Residue edits in a minibinder against a Nevskiaceae helix-turn-helix protein

The target is a helix-turn-helix protein from Nevskiaceae, or possibly one domain of it: MVRPRRLTSRQVLAANVRQERARVQWSQEELGSRARISQTYVSQVESGQRAVSIDVLDQLADAFSLDPSQLLRRR

The starting binder is: MSDEDDDEEKRRERLKKRMKLYIDNHIEDIEEYAEDNPKLKEILKDILKEYKDLKKAMENSDDIEEIRKMHKKVFNLLEPADDIILEELEQ

Structure prediction before any mutation:
Amino acid sequence: MVRPRRLTSRQVLAANVRQERARVQWSQEELGSRARISQTYVSQVESGQRAVSIDVLDQLADAFSLDPSQLLRRR
Amino acid sequence: MSDEDDDEEKRRERLKKRMKLYIDNHIEDIEEYAEDNPKLKEILKDILKEYKDLKKAMENSDDIEEIRKMHKKVFNLLEPADDIILEELEQ
């Protein structure tokens, strides 16, 4: 049996973005519009395929009205 | 010192704190990957050094634009390695 690994920062961000988008009931397209990034970029972030620059982290946090540290919070 | 100077100084400090948190998270991730995976240790060795150097440089600079440029350079080194990291962790 393989012990669960600690999530990476990109995996933590992916999970937090998915959770917040579900909370506000937005599509990926709507999040992209509010954060001024493409829907494809949102999809890549939420799948853990893409790390984000500090600027994009700020844009995502602003869209959700969160402090950026909340999107980096591990659980 | 004017109110505008005080507000700009406070904004700069908040940005630096946010960047420190982001950089610290990446350093911690890389150190964890390298501890248990010799392949990732070799791949990430230089990237880890660059992140630590960035953290030190940020402590010695008040130039927000310079810090953003430095972070972008280090981030561009990490991004190509991301697929390899993800593949190794999911196996």

Every structure and binding outcome here was computed, not measured in an experiment.

Design 1. The starting binder, which had no reliable docked position, received two edits in helix 1: Arg18 to Tyr and Glu32 to Asn. The pair was predicted to be advantageous and gave the new parent sequence. Tyr18 lay against target Ile54, Leu57, Pro68 and Ser69 and hydrogen-bonded to Asp58, while Asn32 made no lasting contact. A ring tipped with a hydroxyl plausibly suits this nonpolar patch with an acidic edge, although neither edit was tested alone.

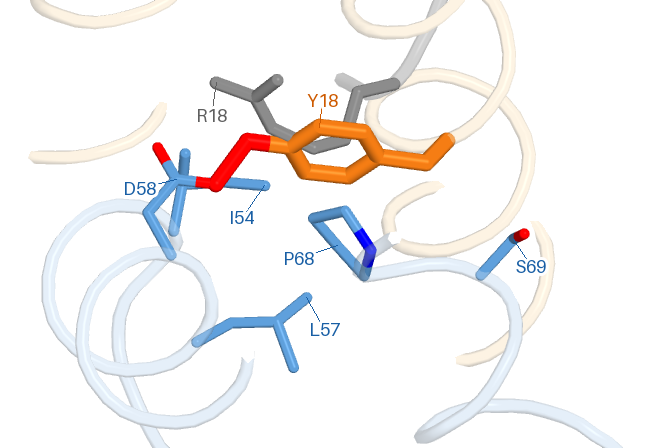
Arg18 to Tyr beside target Ile54, Leu57, Asp58, Pro68 and Ser69, with the old side chain gray, the new one orange and target residues blue. Only one of the repeated predictions is pictured each time, with dashes for its possible hydrogen bonds; the text goes by what most predictions agree on, which may be fewer bonds.

Design 2. Binder Glu13 to Lys and Asn32 to Glu changed two helix 1 residues that had no steady hold on the target. They were predicted to be tolerated, and the parent sequence stayed. Lys13 remained free and Glu32 only grazed target Arg6. Binder Asp29 gained a salt bridge to Arg6 while Tyr33 lost its hydrogen bond to target Arg10, changes that may have cancelled out.

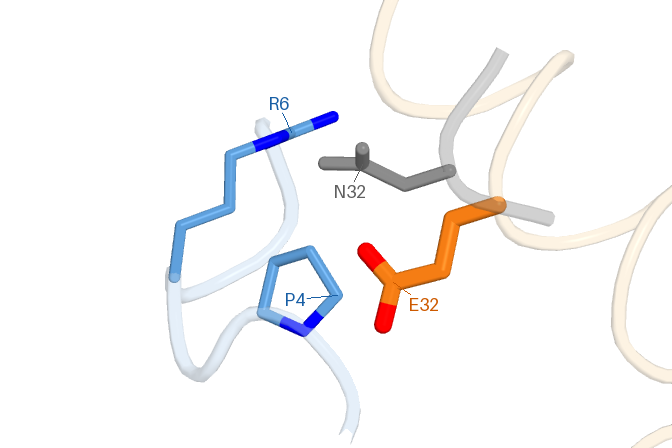
Asn32 to Glu, with target Pro4 and Arg6.

Design 3. The binder edits were Tyr33 to Trp, Lys72 to Arg and Glu79 to Asp. Tyr33 had touched target Thr8 and hydrogen-bonded to Arg10; in helix 3, Lys72 had brushed target Asp55 and Glu79 had paired with Arg50. This design was predicted to bind far more tightly and became the parent sequence. Trp33 kept only the Thr8 contact, Asp79 preserved the Arg50 pairing, and Arg72 formed a salt bridge with Asp55. Arginine's broad charged group may meet that carboxylate better, though the three edits share the credit.

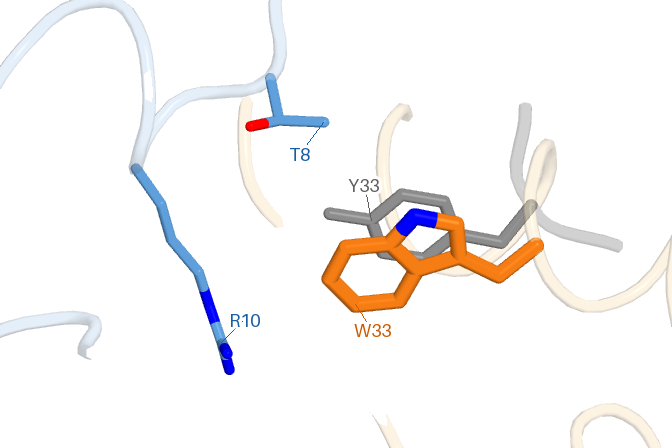
Tyr33 to Trp, with target Thr8 and Arg10.

Design 4. Binder Asp82 to Phe, in helix 3, replaced a salt-bridge partner of target Arg10. Lys39 to Val and Leu89 to Gln altered residues without stable contacts. The set was predicted to be severely damaging. Phe82 rested on target Arg10 and Ala51, and binder contacts with target Arg5, Thr8 and Ser9 were lost or rearranged. Leaving Arg10 without its acidic partner was a likely cost.

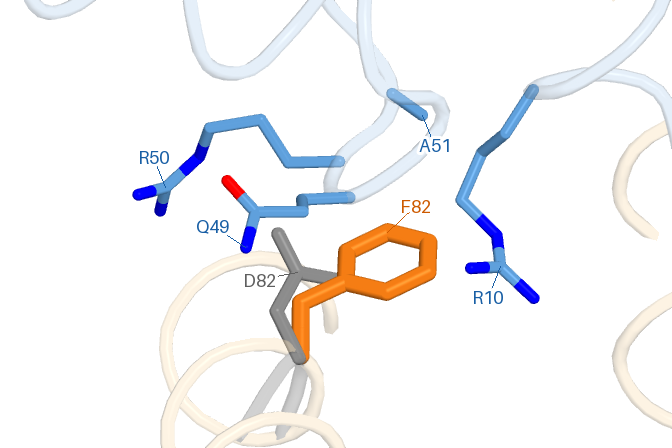
Asp82 to Phe, with target Arg10, Gln49, Arg50 and Ala51.

Design 5. Binder Leu86, which sat against target Gln49, was changed to Trp, along with Ser2 to Phe and Leu89 to Gln at noncontacting positions. The design was predicted to bind more weakly. Trp86 covered target Gly48 as well as Gln49, and the other two residues stayed unengaged, so the contacts do not explain the decline.

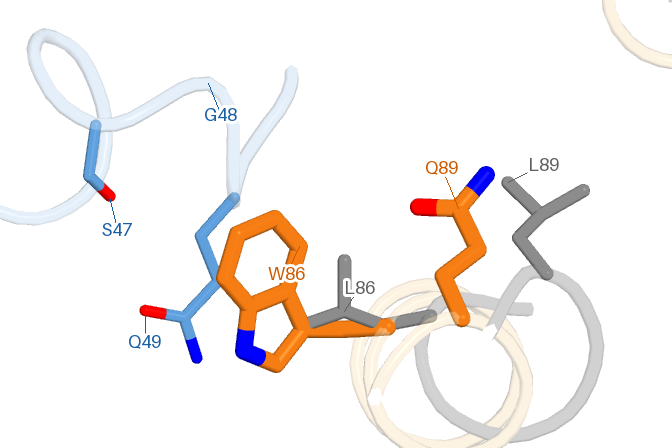
Leu86 to Trp and Leu89 to Gln, with target Ser47, Gly48 and Gln49.

Design 6. The binder edits were Tyr22 to Val, Asp29 to Thr and Phe75 to Val. Tyr22 had nestled among target Val52, Ile54, Leu57 and Leu72, hydrogen-bonding to the Val52 backbone. Asp29 had touched target Thr8 and hydrogen-bonded to Ser9, and Phe75 had covered target Ala51, Val52 and Ser53. The combination was predicted to be highly damaging, and no dependable complex emerged. Valine probably cannot fill the space of either ring, and it lacks tyrosine's hydroxyl.

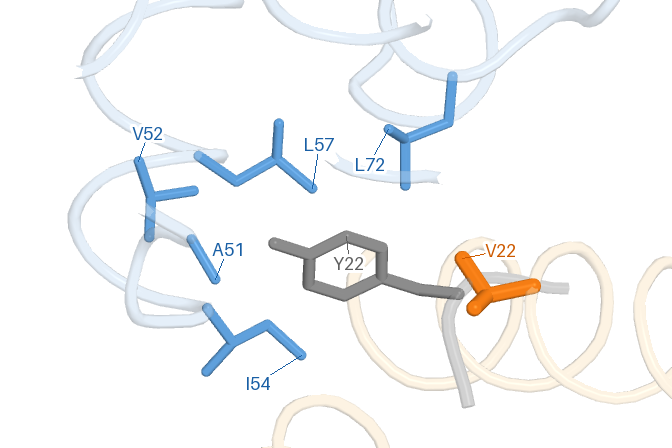
Tyr22 to Val, with target Ala51, Val52, Ile54, Leu57 and Leu72.

Design 7. Helix 3 of the binder received Arg72 to Trp, Phe75 to Leu and Ile85 to Val. The old residues had respectively bridged to target Asp55, covered Ala51 through Ser53, and grazed Arg10. This design was predicted to bind much more weakly, with its placement uncertain. Tryptophan cannot form a salt bridge and leucine lacks a flat ring face, so either edit could have contributed.

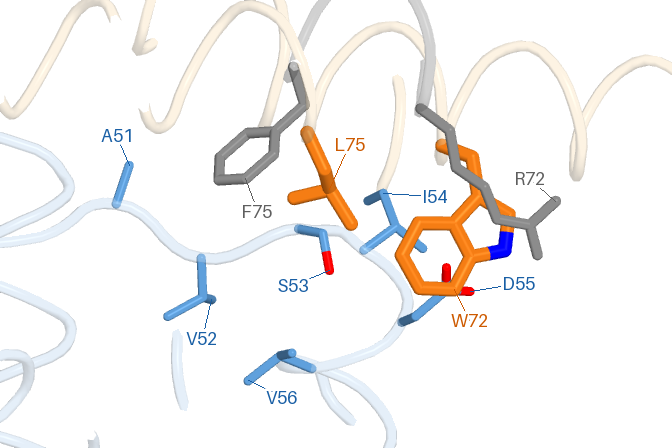
Phe75 to Leu and Arg72 to Trp, overlaid on the parent's pose, with target Ala51 through Val56.

Design 8. Binder Arg14 to Leu, Met19 to Lys and Asp36 to Glu altered, in turn, a faint contact with target Asp67, packing against Ile54 and a salt bridge to Arg5. Together they were predicted to be very damaging. The binder could not be placed with confidence. A lysine charge against nonpolar Ile54 is one plausible cause.

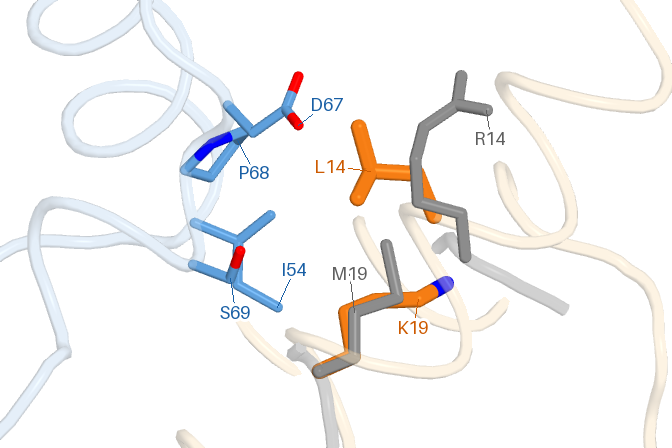
Arg14 to Leu and Met19 to Lys, with target Ile54, Asp67, Pro68 and Ser69.

Design 9. Binder Asp36 to Glu, at the loop residue paired with target Arg5, came with Asp3 to Tyr at a noncontacting position. The result was predicted to bind more weakly. Neither new residue held the target, and binder Asn32 and Glu35 lost contacts with Arg5 too. The charge at position 36 was unchanged, so the extra length may have misplaced it.

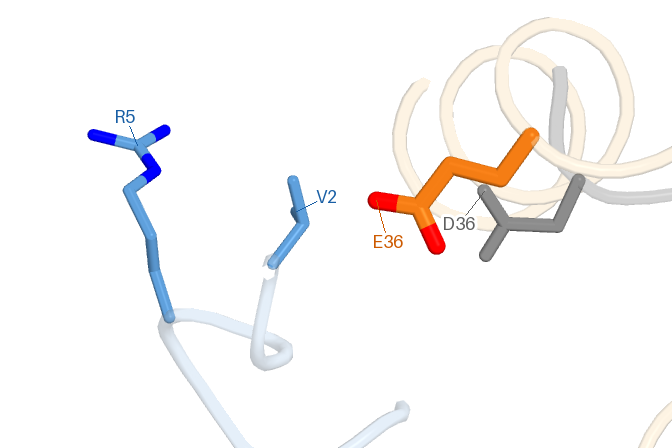
Asp36 to Glu, with target Val2 and Arg5.

Design 10. Binder Tyr22 to Gln replaced the ring among target Val52, Ile54, Leu57 and Leu72. Glu28 to Gln and Glu35 to His replaced acids paired with target Arg6 and Arg5, respectively. These edits were predicted to be strongly damaging, leaving no credible binding arrangement. Glutamine can hydrogen-bond but probably fills the nonpolar site poorly, and two charge pairs were removed as well.

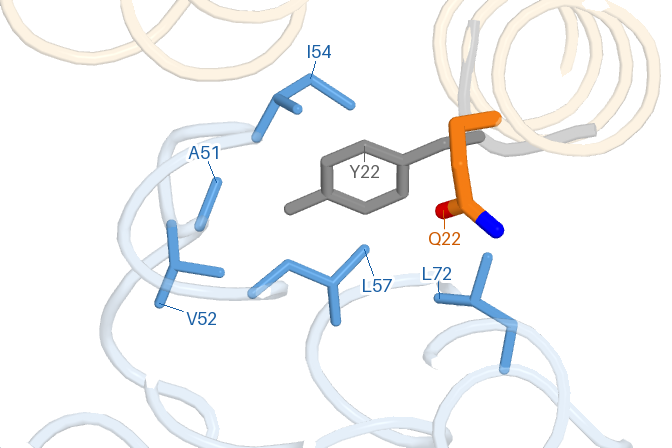
Tyr22 to Gln, overlaid on the parent's pose, with target Ala51, Val52, Ile54, Leu57 and Leu72.

Design 11. The binder edits were Asn32 to Glu, Arg72 to Ser and Asp82 to Ser. In the parent sequence, Asn32 hydrogen-bonded to target Arg5, Arg72 bridged to Asp55, and Asp82 bridged to Arg10. The design was predicted to bind far more weakly. Glu32 paired with target Arg3 and Arg6, but Ser72 made no firm contact and Ser82 offered Arg10 only a hydrogen bond. Binder Tyr22 also lost target Leu57, and Glu35 lost its Arg5 bridge. The new charge pairs apparently could not replace the old ones.

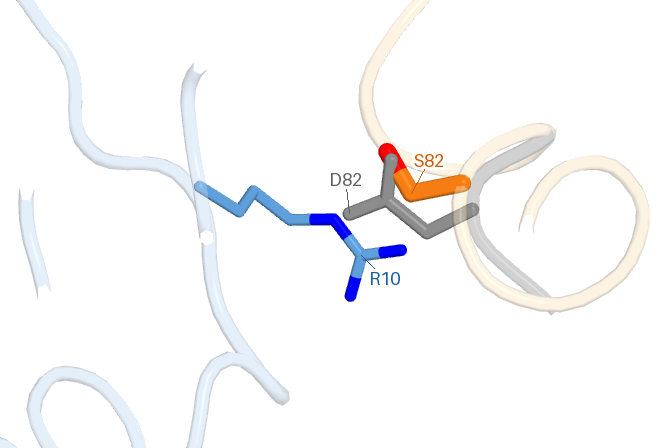
Asp82 to Ser beside target Arg10, with the parent binder overlaid on the new pose.

Design 12. Binder Glu28 to Gly and Glu35 to Phe replaced partners of target Arg6 and Arg5, while Phe75 to Trp enlarged the ring over target Ala51 through Ser53. They were predicted to be heavily damaging. Trp75 covered the same residues, Gly28 hardly reached Arg6, and Phe35 leaned on target Arg3. Binder Asn32 and Asp36 lost contacts with Arg5 too, suggesting that the hold on this basic segment had loosened.

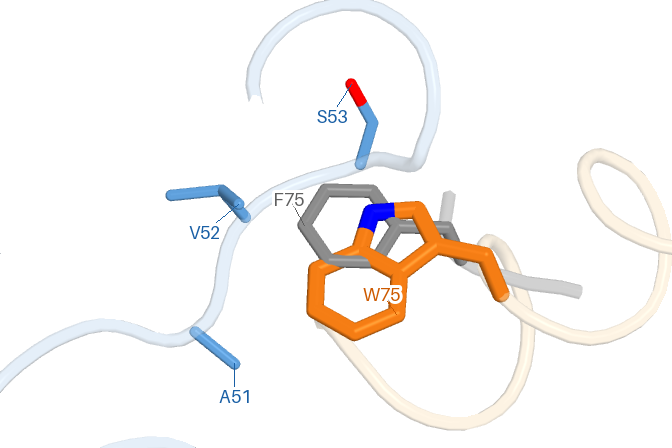
Phe75 to Trp, with target Ala51, Val52 and Ser53.

Design 13. Binder Glu28 to Leu, at the residue bridging to target Arg6, was combined with Ser2 to Phe, which lay off the interface. The pair was predicted to be damaging. Leu28 only skimmed Arg6, Phe2 found no partner, and binder Asn32 stopped packing on target Arg5. As with glutamine and glycine at position 28, the missing charge was a likely factor.

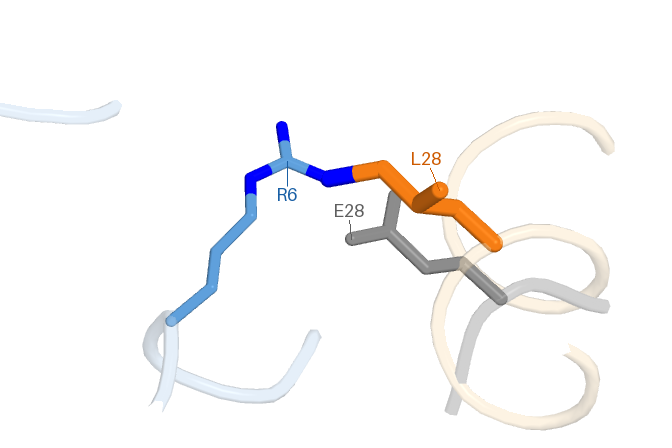
Glu28 to Leu, with target Arg6.

Design 14. Binder Asn25, lightly touching target Arg6, Ser9 and Arg74, was changed to Leu, and Asp82, paired with target Arg10, to Phe. This design was predicted to bind much more weakly. Leu25 met target Ser9 and Phe82 met Ala51, while binder Asn32 and Glu35 lost contacts with target Arg5. The added packing probably did not make up for the lost salt bridges.

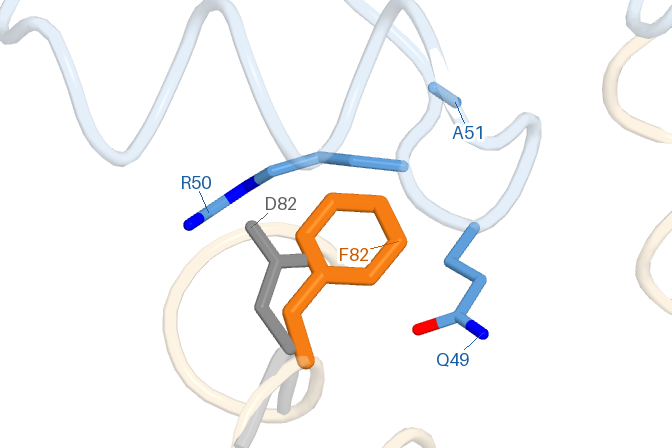
Asp82 to Phe, with target Gln49, Arg50 and Ala51 and the parent binder overlaid on the new pose.

Design 15. The binder edits were Trp33 to Glu, Asp82 to Phe and Leu86 to Trp. The old residues had touched target Thr8, Arg10 and Gln49, respectively. The trio was predicted to be advantageous and became the parent sequence. Glu33 took over the salt bridge to target Arg10, Phe82 lay against Arg10, Arg50 and Ala51, and Trp86 covered Gly48 and Gln49. Binder Asp83 gained a hydrogen bond to Gln49, and Asp29 packed against target Ser9. Unlike in designs 4 and 14, Arg10 had a replacement acid, which may have freed position 82 for a ring. No edit was isolated, however.

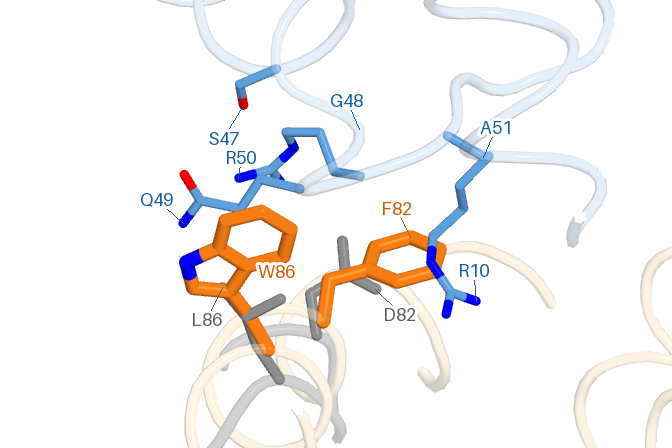
Asp82 to Phe and Leu86 to Trp, with target Arg10 and Ser47 through Ala51.

Design 16. The binder edits were Met19 to Ser, Phe82 to Asn and Asp83 to Ser. Met19 had packed against target Ile54, Phe82 against Arg10, Arg50 and Ala51, and Asp83 had hydrogen-bonded to Gln49. The set was predicted to be severely damaging, so the parent sequence was kept. Ser19 lost contact, Asn82 retained only Arg10, and Ser83 just brushed that arginine. The binder shifted and gained contacts elsewhere, but its Glu33 salt bridge broke and Tyr18 left target Leu57 and Ser69. Smaller polar side chains probably gave up too much packing.

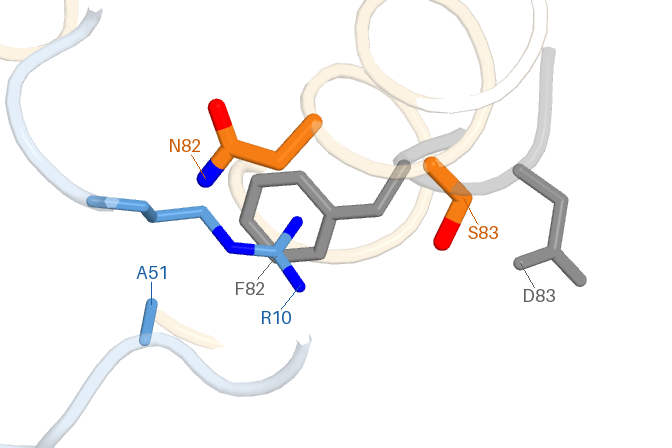
Phe82 to Asn and Asp83 to Ser, with target Arg10 and Ala51 and the parent binder overlaid on the new pose.

Design 15 was the best overall, with a confidently modelled interface, and was predicted to bind far more tightly than the start. It carried Tyr18, Asn32, Glu33, Arg72, Asp79, Phe82 and Trp86 as its changes: MSDEDDDEEKRRERLKKYMKLYIDNHIEDIENEAEDNPKLKEILKDILKEYKDLKKAMENSDDIEEIRKMHRKVFNLLDPAFDIIWEELEQ

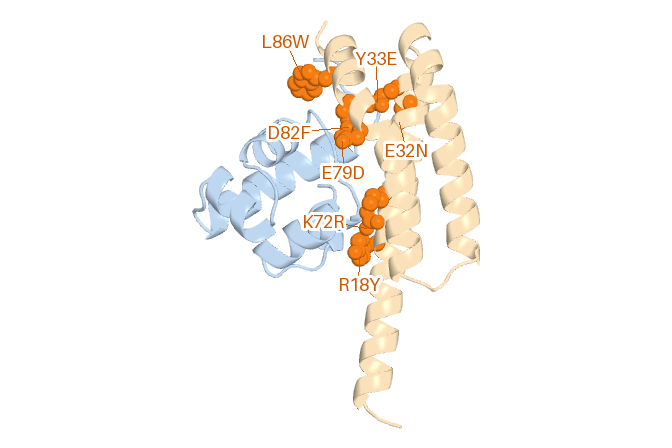
The final complex, with the target pale blue, the binder pale orange and side chains that differ from the start as orange spheres.

For this target, the predictions favor an aromatic and nonpolar core. Binder Tyr18, Met19, Leu21 and Tyr22 covered the surface formed by target Val52, Ile54, Leu57, Pro68 and Leu72, with both tyrosines adding hydrogen bonds. Along target Gly48 through Ile54, the favored residues were rings: His71, Phe75, Phe82 and Trp86.

Around that core, the predictions favor matched charges. Binder Glu28, Glu33 and Asp79 met target Arg6, Arg10 and Arg50, while binder Arg68 and Arg72 met target Asp58 and Asp55. Binder Asp29 and Asp83 hydrogen-bonded to target Ser9 and Gln49.

Although the edits were always tested in groups, the predictions argue against shrinking the rings at binder positions 22 and 75, making position 19 polar, or removing the charges at 28 and 72. They favored Phe82 only where another acid paired with target Arg10.